# Mutating an antibody Fv against a phage protein

Our target is a phage protein: MIFEQELKDKGFEIKDNQLYYEFSDFELLRARVSEWDCADGTKALKVSDLRLMNPMEEGMAHMMISYSLYFRDINKFYELLTLLGYKIR

Our starting Fv, numbered sequentially along each chain (H: heavy, L: light, target residues unprefixed): VH: QVQLQQSGPELVRPGVSVKISCKGSGYNFTFYDHHWVKQSHAKSLEWIGVFVTNDDLTNYNQKFKGRATMTVDKSSSTAYMELARLTSEDSAIYYCARFYSDYIRGLYEFYWGQGTSVTVSS VL: DIVLTQSPASLAVSLGQRATISCRASESLTDEDYSYLNWFQQKPGQPPKLLISAASNRESGVPARFIGSGSGTDFSLNIHPVEEDDTAMYFCQQDNDNPLTFGGGTKLEIK

The two are predicted to dock like this:
């Protein structure tokens, strides 16, 4: 998986094509992830079904992105999360 | 209203290439990914790949990588798939398709073209 | 690649009885929330048509007698009661990982 070690170093967990990050006991990020080829022979990370939820509550996420997002630069993914008001590390 | 109109049947000899077109209408072509699927006469379905139209990304099934080439012409809302070095095993129906799955909203869209028959004769 | 094994390859069922089609995946298609397994129906001369998404979600316009179930590596499509219009090929398809893959298909006939 592209960026797997970089994500792990930042505190993300990847399991069975799922991405997890605990911001707190009450704020969990989850998404589907996969590796994609670019036309120039490089790779991109696909992130889809991104959800931000309280793991202590049953029900729907309080923020959802249903689009597929493609990252050739993992820092753009971190910038998205920062834009949404979340701090990685 | 969403329609995927494919080019007509192809009868070709072994060793040549075929290029199939797929014109999308009734939607904004660049907003949706376009897939290609092979269905052999044994009815088995094989995914060839996807073109992510908005981002110009591709993902090929390794079985077809190096032989299949997917392209799009955004100005004419048309996707293309070219298959090279044809053998009799490539005789099949080829579909273009617009697949979309949104598991969060529970919205699933699977639109298929009518199929293009390719016959490779010896 | 994720292999989907359908069984049976062919099934003949009396009108009004139950048809059960099995799909087994070479690895889990299920996360904590979703199963990435779809069912398609294909009638002669037509492209496939989506029946069931996410293992059990019946698509709009699909009769209630079509029931998808299962999780992990084991999934099934049940049709009860079977009607004349159900004569078709049925395919499972996974959307968990690329390449997208299909089961080998099950031909359902009314005997």
């Amino acid at each position: 998986m592209i960026f797997e070690q970089e994500l792990k170093d930042k505190g993300f967990e990847i399991k069975d094509n799922q991405l997890y990050y605990e911001f707190s006991d009450f704020e969990l990020l989850r998404a589907r992830v996969s590796e994609w080829d670019c036309a120039d022979g490089t790779k991109a990370l696909k992130v889809s079904d991104l959800r931000l939820m309280n793991p202590m509550e049953e029900g729907m996420a309080h923020m959802m992105i249903s689009y597929s997002l493609y990252f050739r630069d993992i820092n753009k993914f971190y910038e998205l999360l920062t834009l949404l008001g979340y701090k990685i590390r | 209203q969403v329609q995927l109109q494919q080019s007509g049947p192809e009868l070709v000899r072994p060793g040549v290439s075929v290029k199939i077109s797929c014109k999308g209408s009734g939607y904004n072509f660049t907003f949706y990914d376009h897939h290609w699927v092979k269905q052999s006469h044994a009815k088995s379905l094989e995914w060839i790949g996807v073109f992510v139209t908005n981002d110009d990304l591709t993902n090929y099934n390794q079985k077809f990588k190096g032989r299949a080439t997917m392209t799009v012409d955004k100005s004419s809302s048309t996707a293309y798939m070219e298959l090279a070095r044809l053998t009799s095993e490539d005789s099949a129906i080829y579909y273009c398709a617009r697949f979309y799955s949104d598991y969060i909203r529970g919205l699933y869209e699977f639109y298929w073209g009518q199929g293009t028959s390719v016959t490779v004769s010896s | 690649d994720i292999v989907l094994t359908q069984s049976p390859a062919s099934l003949a069922v009396s009108l009004g009885q139950r048809a059960t089609i099995s799909c087994r995946a070479s690895e889990s298609l299920t996360d904590e929330d979703y199963s990435y397994l779809n069912w398609f129906q294909q009638k002669p001369g037509q492209p496939p048509k989506l029946l069931i998404s996410a293992a059990s979600n019946r698509e709009s316009g699909v009769p209630a007698r079509f029931i998808g179930s299962g999780s992990g590596t084991d999934f099934s499509l049940n049709i009860h009661p079977v009607e004349e219009d159900d004569t078709a090929m049925y395919f499972c398809q996974q959307d968990n990982d690329n390449p997208l893959t299909f089961g080998g298909g099950t031909k359902l006939e009314i005997k």

All structures and binding changes here are computational predictions, not measurements.

## H:D102I/L:Y34W

Our first mutant, H:D102I/L:Y34W, is predicted to be affinity-reducing. In the starting design, H:D102 in CDR-H3 hydrogen-bonds to S66, and L:Y34 in CDR-L1 just grazes R51. Isoleucine cannot make that side-chain bond, but the mutant has no reliable placement on the target, so we cannot tell which mutation matters. The start remains our point of comparison, the reference.

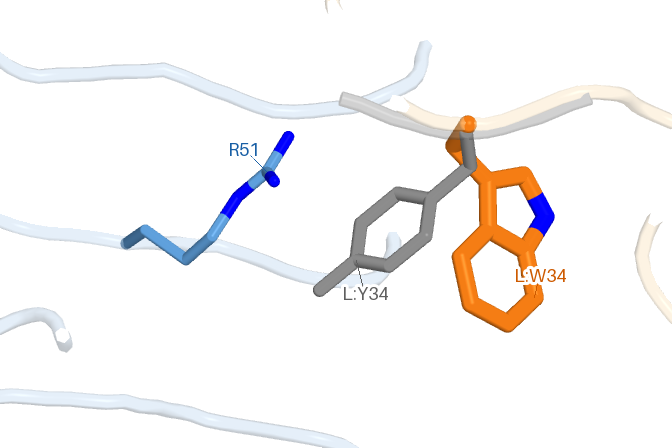
L:Y34W near R51, overlaid on the reference pose, with the old side chain gray, the new one orange and the target blue. Dashes in these pictures mark polar contacts in a single prediction; only those that persist from model to model count as bonds in the text.

## H:T58F/L:E32P

H:T58F/L:E32P is favorable for predicted binding, and becomes the reference. The threonine in CDR-H2 only brushes W36 and D37. Phenylalanine lies against D37, C38 and A39, and its backbone hydrogen-bonds to that of D37. In CDR-L1, proline gives up the glutamate's salt bridge with R30 and rests on R51. L:D33 also loses its bridge to R30, while L:D31 gains one to R32. The ring's broad contact is a tempting explanation, but this pair cannot separate the contributions.

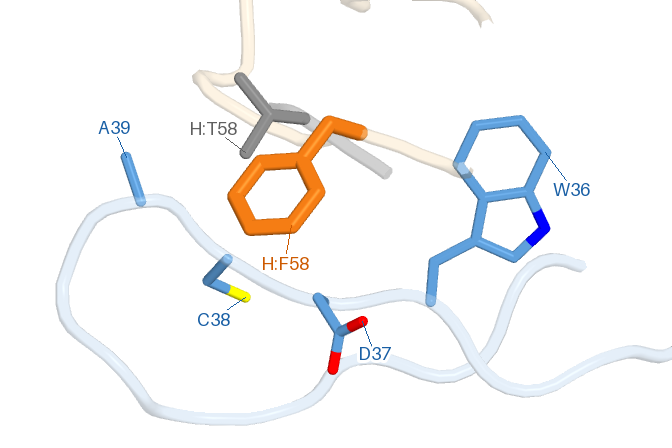
H:T58F beside target residues W36, D37, C38 and A39.

## H:S101P

With H:S101P, predicted binding stays put. Neither serine nor proline at this CDR-H3 position keeps steady contact with the target, and the loop apparently tolerates the stiffer backbone. We keep the reference.

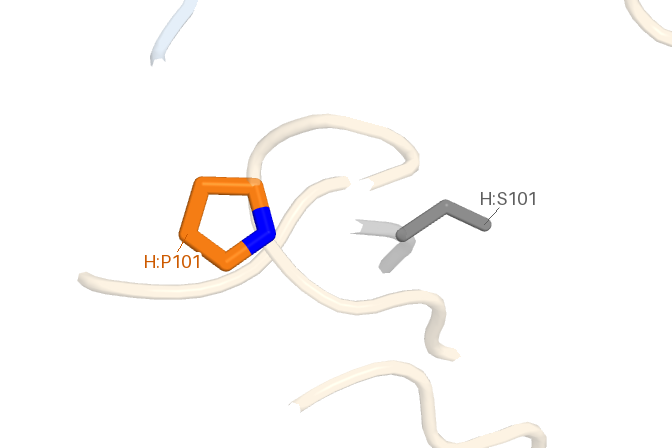
H:S101P, with the old binder overlaid on the new pose and no target residue close enough to show.

## H:F58N/H:N59D

The binder with H:F58N/H:N59D is predicted to be a far weaker hit than the reference. We lose the ring that covers D37 to A39, and put a negative charge where H:N59 lies against W36, near the acidic D37. Either could be costly, but the pose is too uncertain to say, and we drop both.

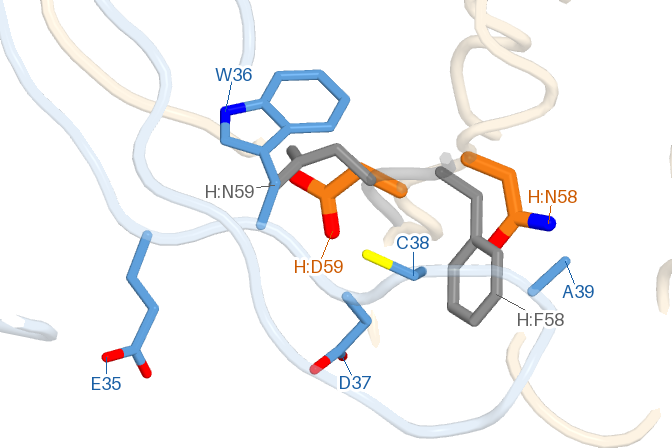
H:F58N/H:N59D with the target stretch from E35 to A39.

## H:Y103R

The modeled complex suggests that H:Y103R leaves binding about the same. The CDR-H3 tyrosine has no lasting contact, whereas arginine forms a salt bridge with D49. But look at its other neighbor, the positive R51. Meanwhile, L:D33 loses its bridge to R51, and L:D31 gains a backbone hydrogen bond there. Gains and losses plausibly cancel, and the reference stands.

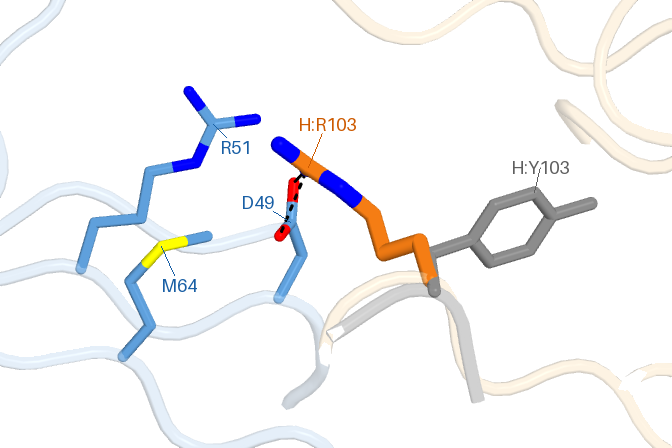
H:Y103R among target residues D49, R51 and M64.

## H:D55P

We classify H:D55P as strongly affinity-reducing in the prediction. In the reference, this CDR-H2 aspartate makes a backbone hydrogen bond to R72. Proline loses it and only skims Y70. The L:D31 bridge to R32 and the L:P32 contact with R51 also go, and gains elsewhere do not compensate. Proline probably constrains the loop badly, and it removes a negative charge near an arginine. We discard it.

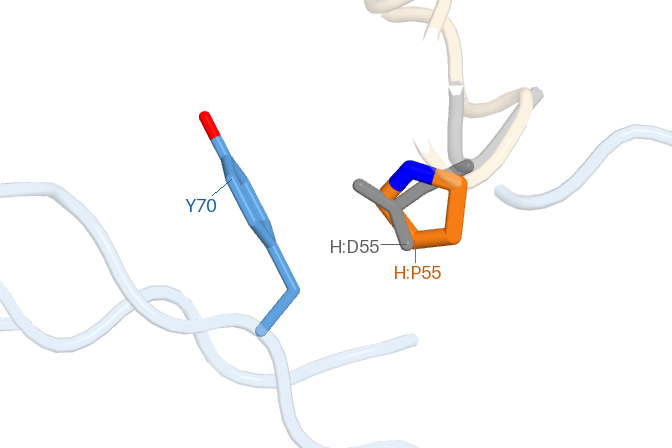
H:D55P next to target residue Y70.

## H:Y100L

H:Y100L is neutral for predicted binding. The tyrosine, in CDR-H3, makes only glancing contact with Y67, and leucine has no steady partner, although H:R105 now hydrogen-bonds to Y67. There seems to be little at stake here, and the reference is unchanged.

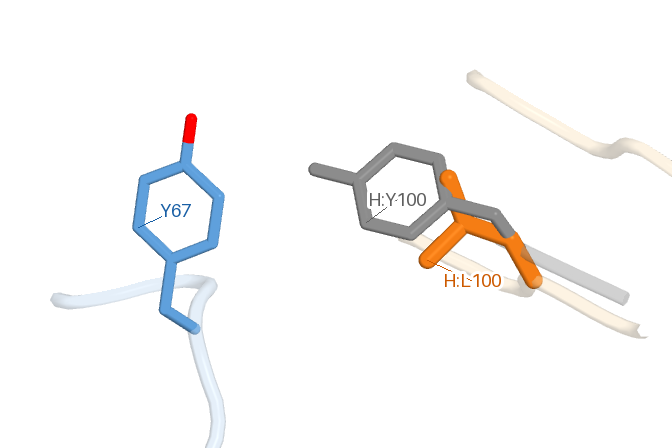
H:Y100L near target residue Y67.

## H:L57N/H:F58Y/L:D33I

For H:L57N/H:F58Y/L:D33I, predicted binding goes down sharply. In the reference, H:L57 sits against C38 and Y70, H:F58 covers D37 to A39, and L:D33 pairs with R51. We have made a hydrophobic contact polar, added a hydroxyl to the ring and removed a charge. With no dependable pose we cannot divide the blame, and none is kept.

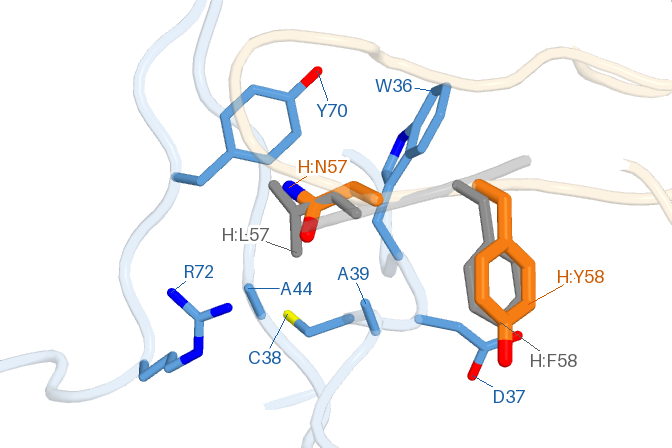
H:L57N/H:F58Y with target residues W36 to A39, A44, Y70 and R72.

## H:L57S

The binder with H:L57S is a weaker predicted hit than the reference. Serine still touches C38 but no longer reaches Y70. H:D55 picks up contact with Y70 and a salt bridge to R72, while the light chain loses contacts with R32 and R51. The likely lesson is that this site needs leucine's hydrophobic reach, so leucine stays.

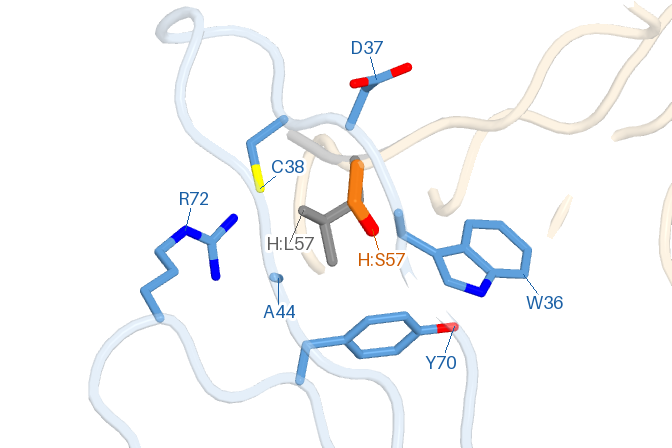
H:L57S with C38, Y70 and the surrounding target residues.

## H:L57V/H:F58D/L:D33L

The model suggests that H:L57V/H:F58D/L:D33L greatly loosens binding. Valine shortens the side chain facing C38 and Y70, aspartate replaces the ring beside the acidic D37, and leucine cannot form a salt bridge with R51. These are only suspects, since the mutant cannot be placed with confidence. We stay with the reference.

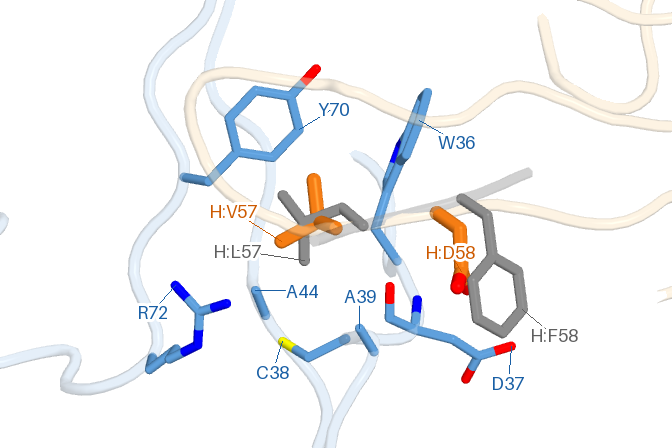
H:L57V/H:F58D with target residues W36 to A39, A44, Y70 and R72.

## H:D55E/L:D97R/L:N98Y

H:D55E/L:D97R/L:N98Y is predicted to be affinity-enhancing, and is our new reference. The longer glutamate keeps the backbone hydrogen bond to R72, adds a salt bridge to it and leans on Y70. In CDR-L3, L:N98 hardly reaches W36, whereas tyrosine packs against it and hydrogen-bonds to K46. L:R97 brushes N17, where aspartate had no steady contact.

Nearby, H:L57 gains W36 and R72, and L:Y36 settles against R32, though H:D56 loses a backbone bond to A39. Glutamate and tyrosine look like the useful mutations, but we only see all three together.

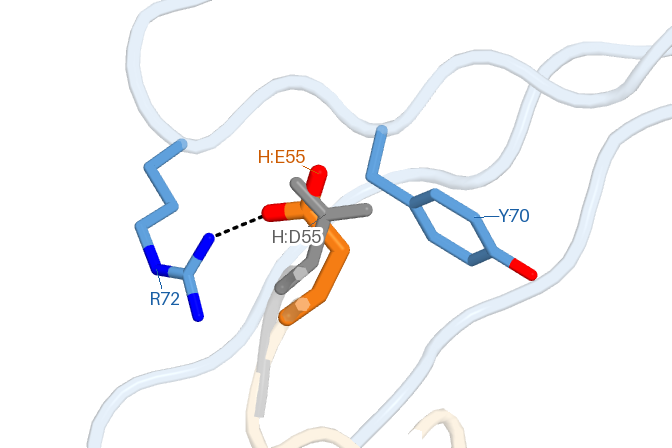
H:D55E beside target residues Y70 and R72.

## H:F58T

H:F58T is strongly unfavorable for predicted binding. This reversion isolates position 58. Threonine keeps the backbone hydrogen bond with D37, but the packing along D37, C38 and A39 disappears, as does the H:L57 contact with R72. We can infer that the backbone bond alone is not enough and that the ring's coverage matters. Phenylalanine stays.

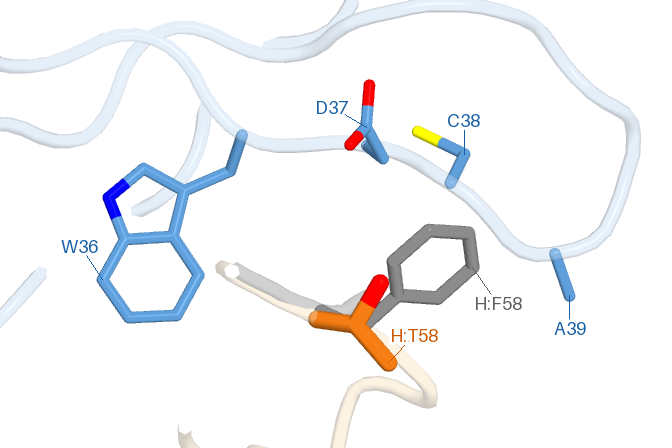
H:F58T against target residues W36, D37, C38 and A39.

## H:V50I/H:F58M/L:D31G

With H:V50I/H:F58M/L:D31G, predicted binding falls a long way. Isoleucine, like valine, touches W36. Methionine holds on to A39 alone, without the backbone bond to D37. Glycine gives up the aspartate's salt bridges with R30 and R32 and its hydrogen bond to Q18. H:E55 also slips off Y70, and H:L57 off W36. Both chains lose contacts, so no single mutation takes the blame, and the reference stands.

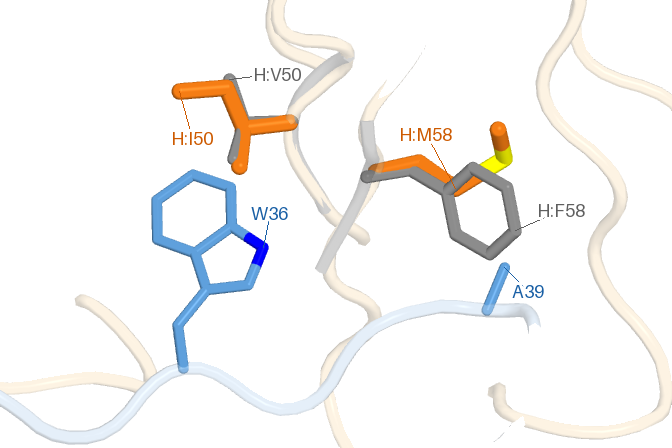
H:F58M and H:V50I near target residues W36 and A39, with the old binder overlaid on the new pose.

## H:D33I/H:F58I/L:N96D

The binder with H:D33I/H:F58I/L:N96D is expected to be a much weaker hit. In the reference, H:D33 in CDR-H1 just grazes Y70, H:F58 covers D37 to A39, and L:N96 hydrogen-bonds to R32 through backbone and side chain. The mutant's pose is unresolved. Losing the ring again fits what we have seen, but the other mutations may contribute. We keep none of them.

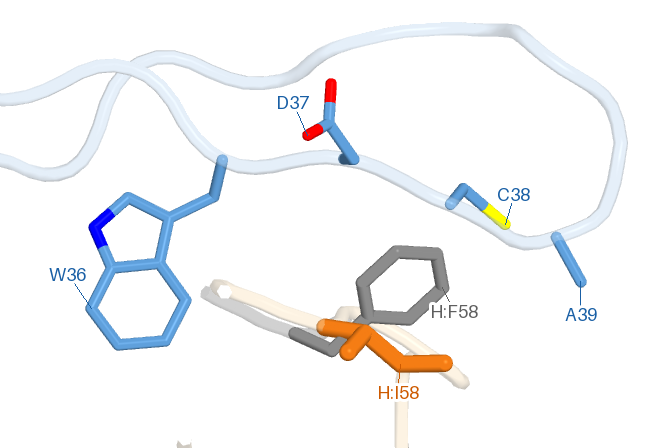
H:F58I, overlaid on the reference pose, beside target residues W36 to A39.

## H:D33K/H:L57V

The prediction suggests that H:D33K/H:L57V loosens binding greatly, so we set it aside. By now H:L57 nestles among W36, C38, A44, Y70 and R72, and valine may be too short to fill that space. Lysine also reverses a charge near Y70. Without a trustworthy pose, either explanation remains open.

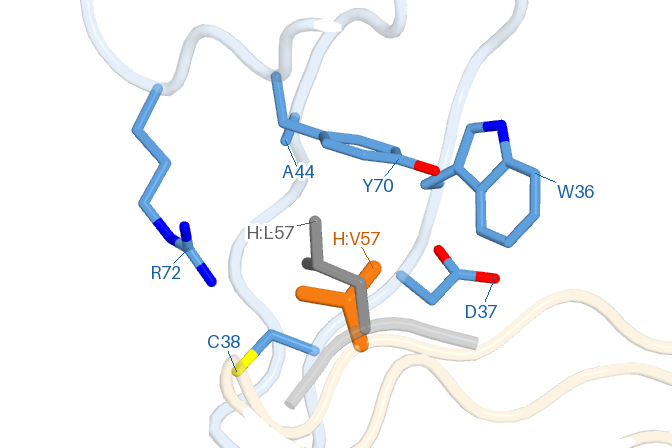
H:L57V, overlaid on the reference pose, among target residues W36, C38, A44, Y70 and R72.

## H:D102R

H:D102R comes out as strongly affinity-reducing in the model, and is not kept. The aspartate now touches S66 only lightly. Arginine skims Y67, S68 and Y70, and H:I104 loses its hold on S66. Those small changes do not explain so large a drop. Since the earlier mutant with isoleucine here also fell, aspartate may help organize CDR-H3.

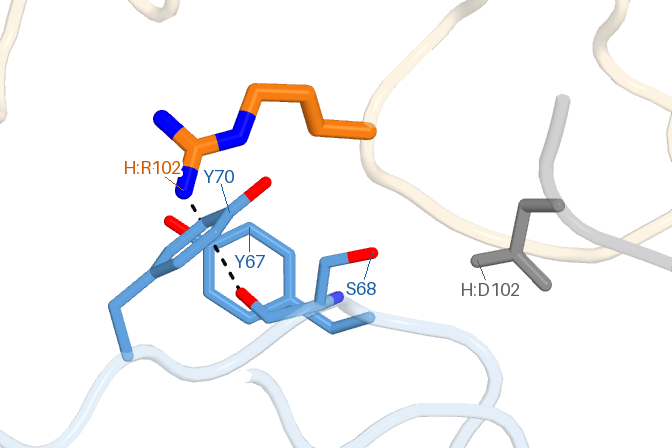
H:D102R near target residues Y67, S68 and Y70, with the old binder overlaid on the new pose.

## H:V50A

H:V50A is favorable for predicted binding, and becomes the reference. Alanine, in CDR-H2, still contacts W36, and the contact changes lie elsewhere. L:D31 switches its salt bridge from R32 to R51, L:P32 meets R30, and L:D95 gains a backbone bond to R32. The H:K65 bridge to D37 and the L:N96 side-chain bond to R32 are lost. A smaller residue may let W36 seat more comfortably, but the contacts do not establish that.

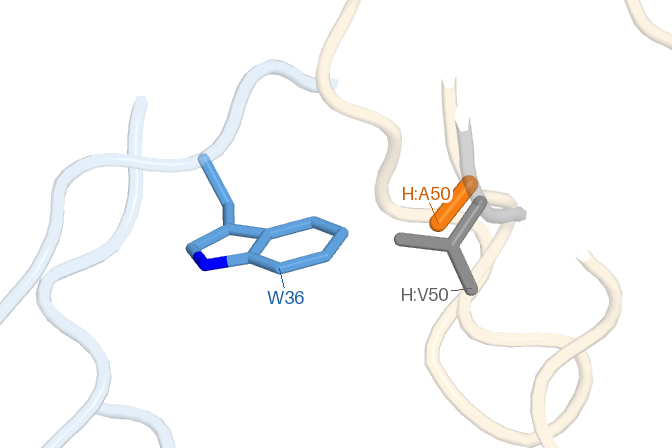
H:V50A against target residue W36.

## The resulting design

Our best design carries H:V50A/H:D55E/H:T58F/L:E32P/L:D97R/L:N98Y. It has a confidently modeled interface and is predicted to bind far better than the start.

Its sequences are: VH: QVQLQQSGPELVRPGVSVKISCKGSGYNFTFYDHHWVKQSHAKSLEWIGAFVTNEDLFNYNQKFKGRATMTVDKSSSTAYMELARLTSEDSAIYYCARFYSDYIRGLYEFYWGQGTSVTVSS VL: DIVLTQSPASLAVSLGQRATISCRASESLTDPDYSYLNWFQQKPGQPPKLLISAASNRESGVPARFIGSGSGTDFSLNIHPVEEDDTAMYFCQQDNRYPLTFGGGTKLEIK

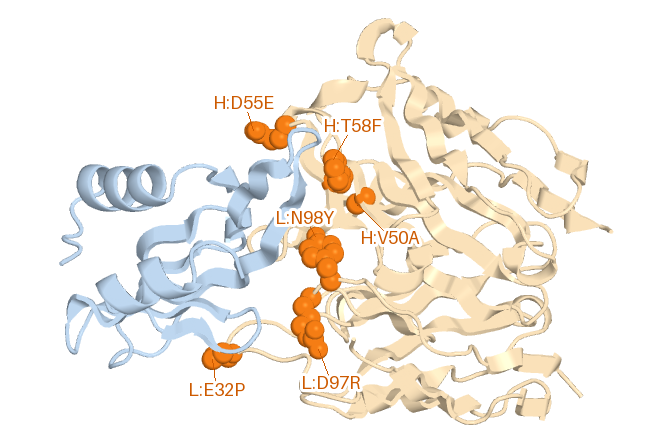
The final complex, with the target pale blue, the binder pale orange and the mutated side chains as orange spheres.

## What this target wants

The predictions favor an interface built on CDR-H2, around W36 and Y70. They favor phenylalanine at H:58 to cover D37 to A39, leucine at H:57 to span C38 and Y70, and a small alanine at H:50, with H:V52 and H:N59 also against W36. Glutamate at H:55 for R72 and tyrosine at L:98 for W36 and K46 fit well, though their support comes from a combined mutant.

The target's arginines R30, R32 and R51 are met by the light chain, with acidic L:D31 and L:D33, packing from L:P32, L:Y34 and L:Y36, and backbone bonds from L:D95 and L:N96. In CDR-H3, hydrophobic H:I104 rests on D49, M64 and S66, while the mutations tried at H:100, H:101 and H:103 make little difference.

The predictions argue against giving up the phenylalanine at H:58, shortening H:57, and putting proline at H:55 or arginine at H:102. They also give no reward for a new salt bridge that brings a like charge with it, as at H:103.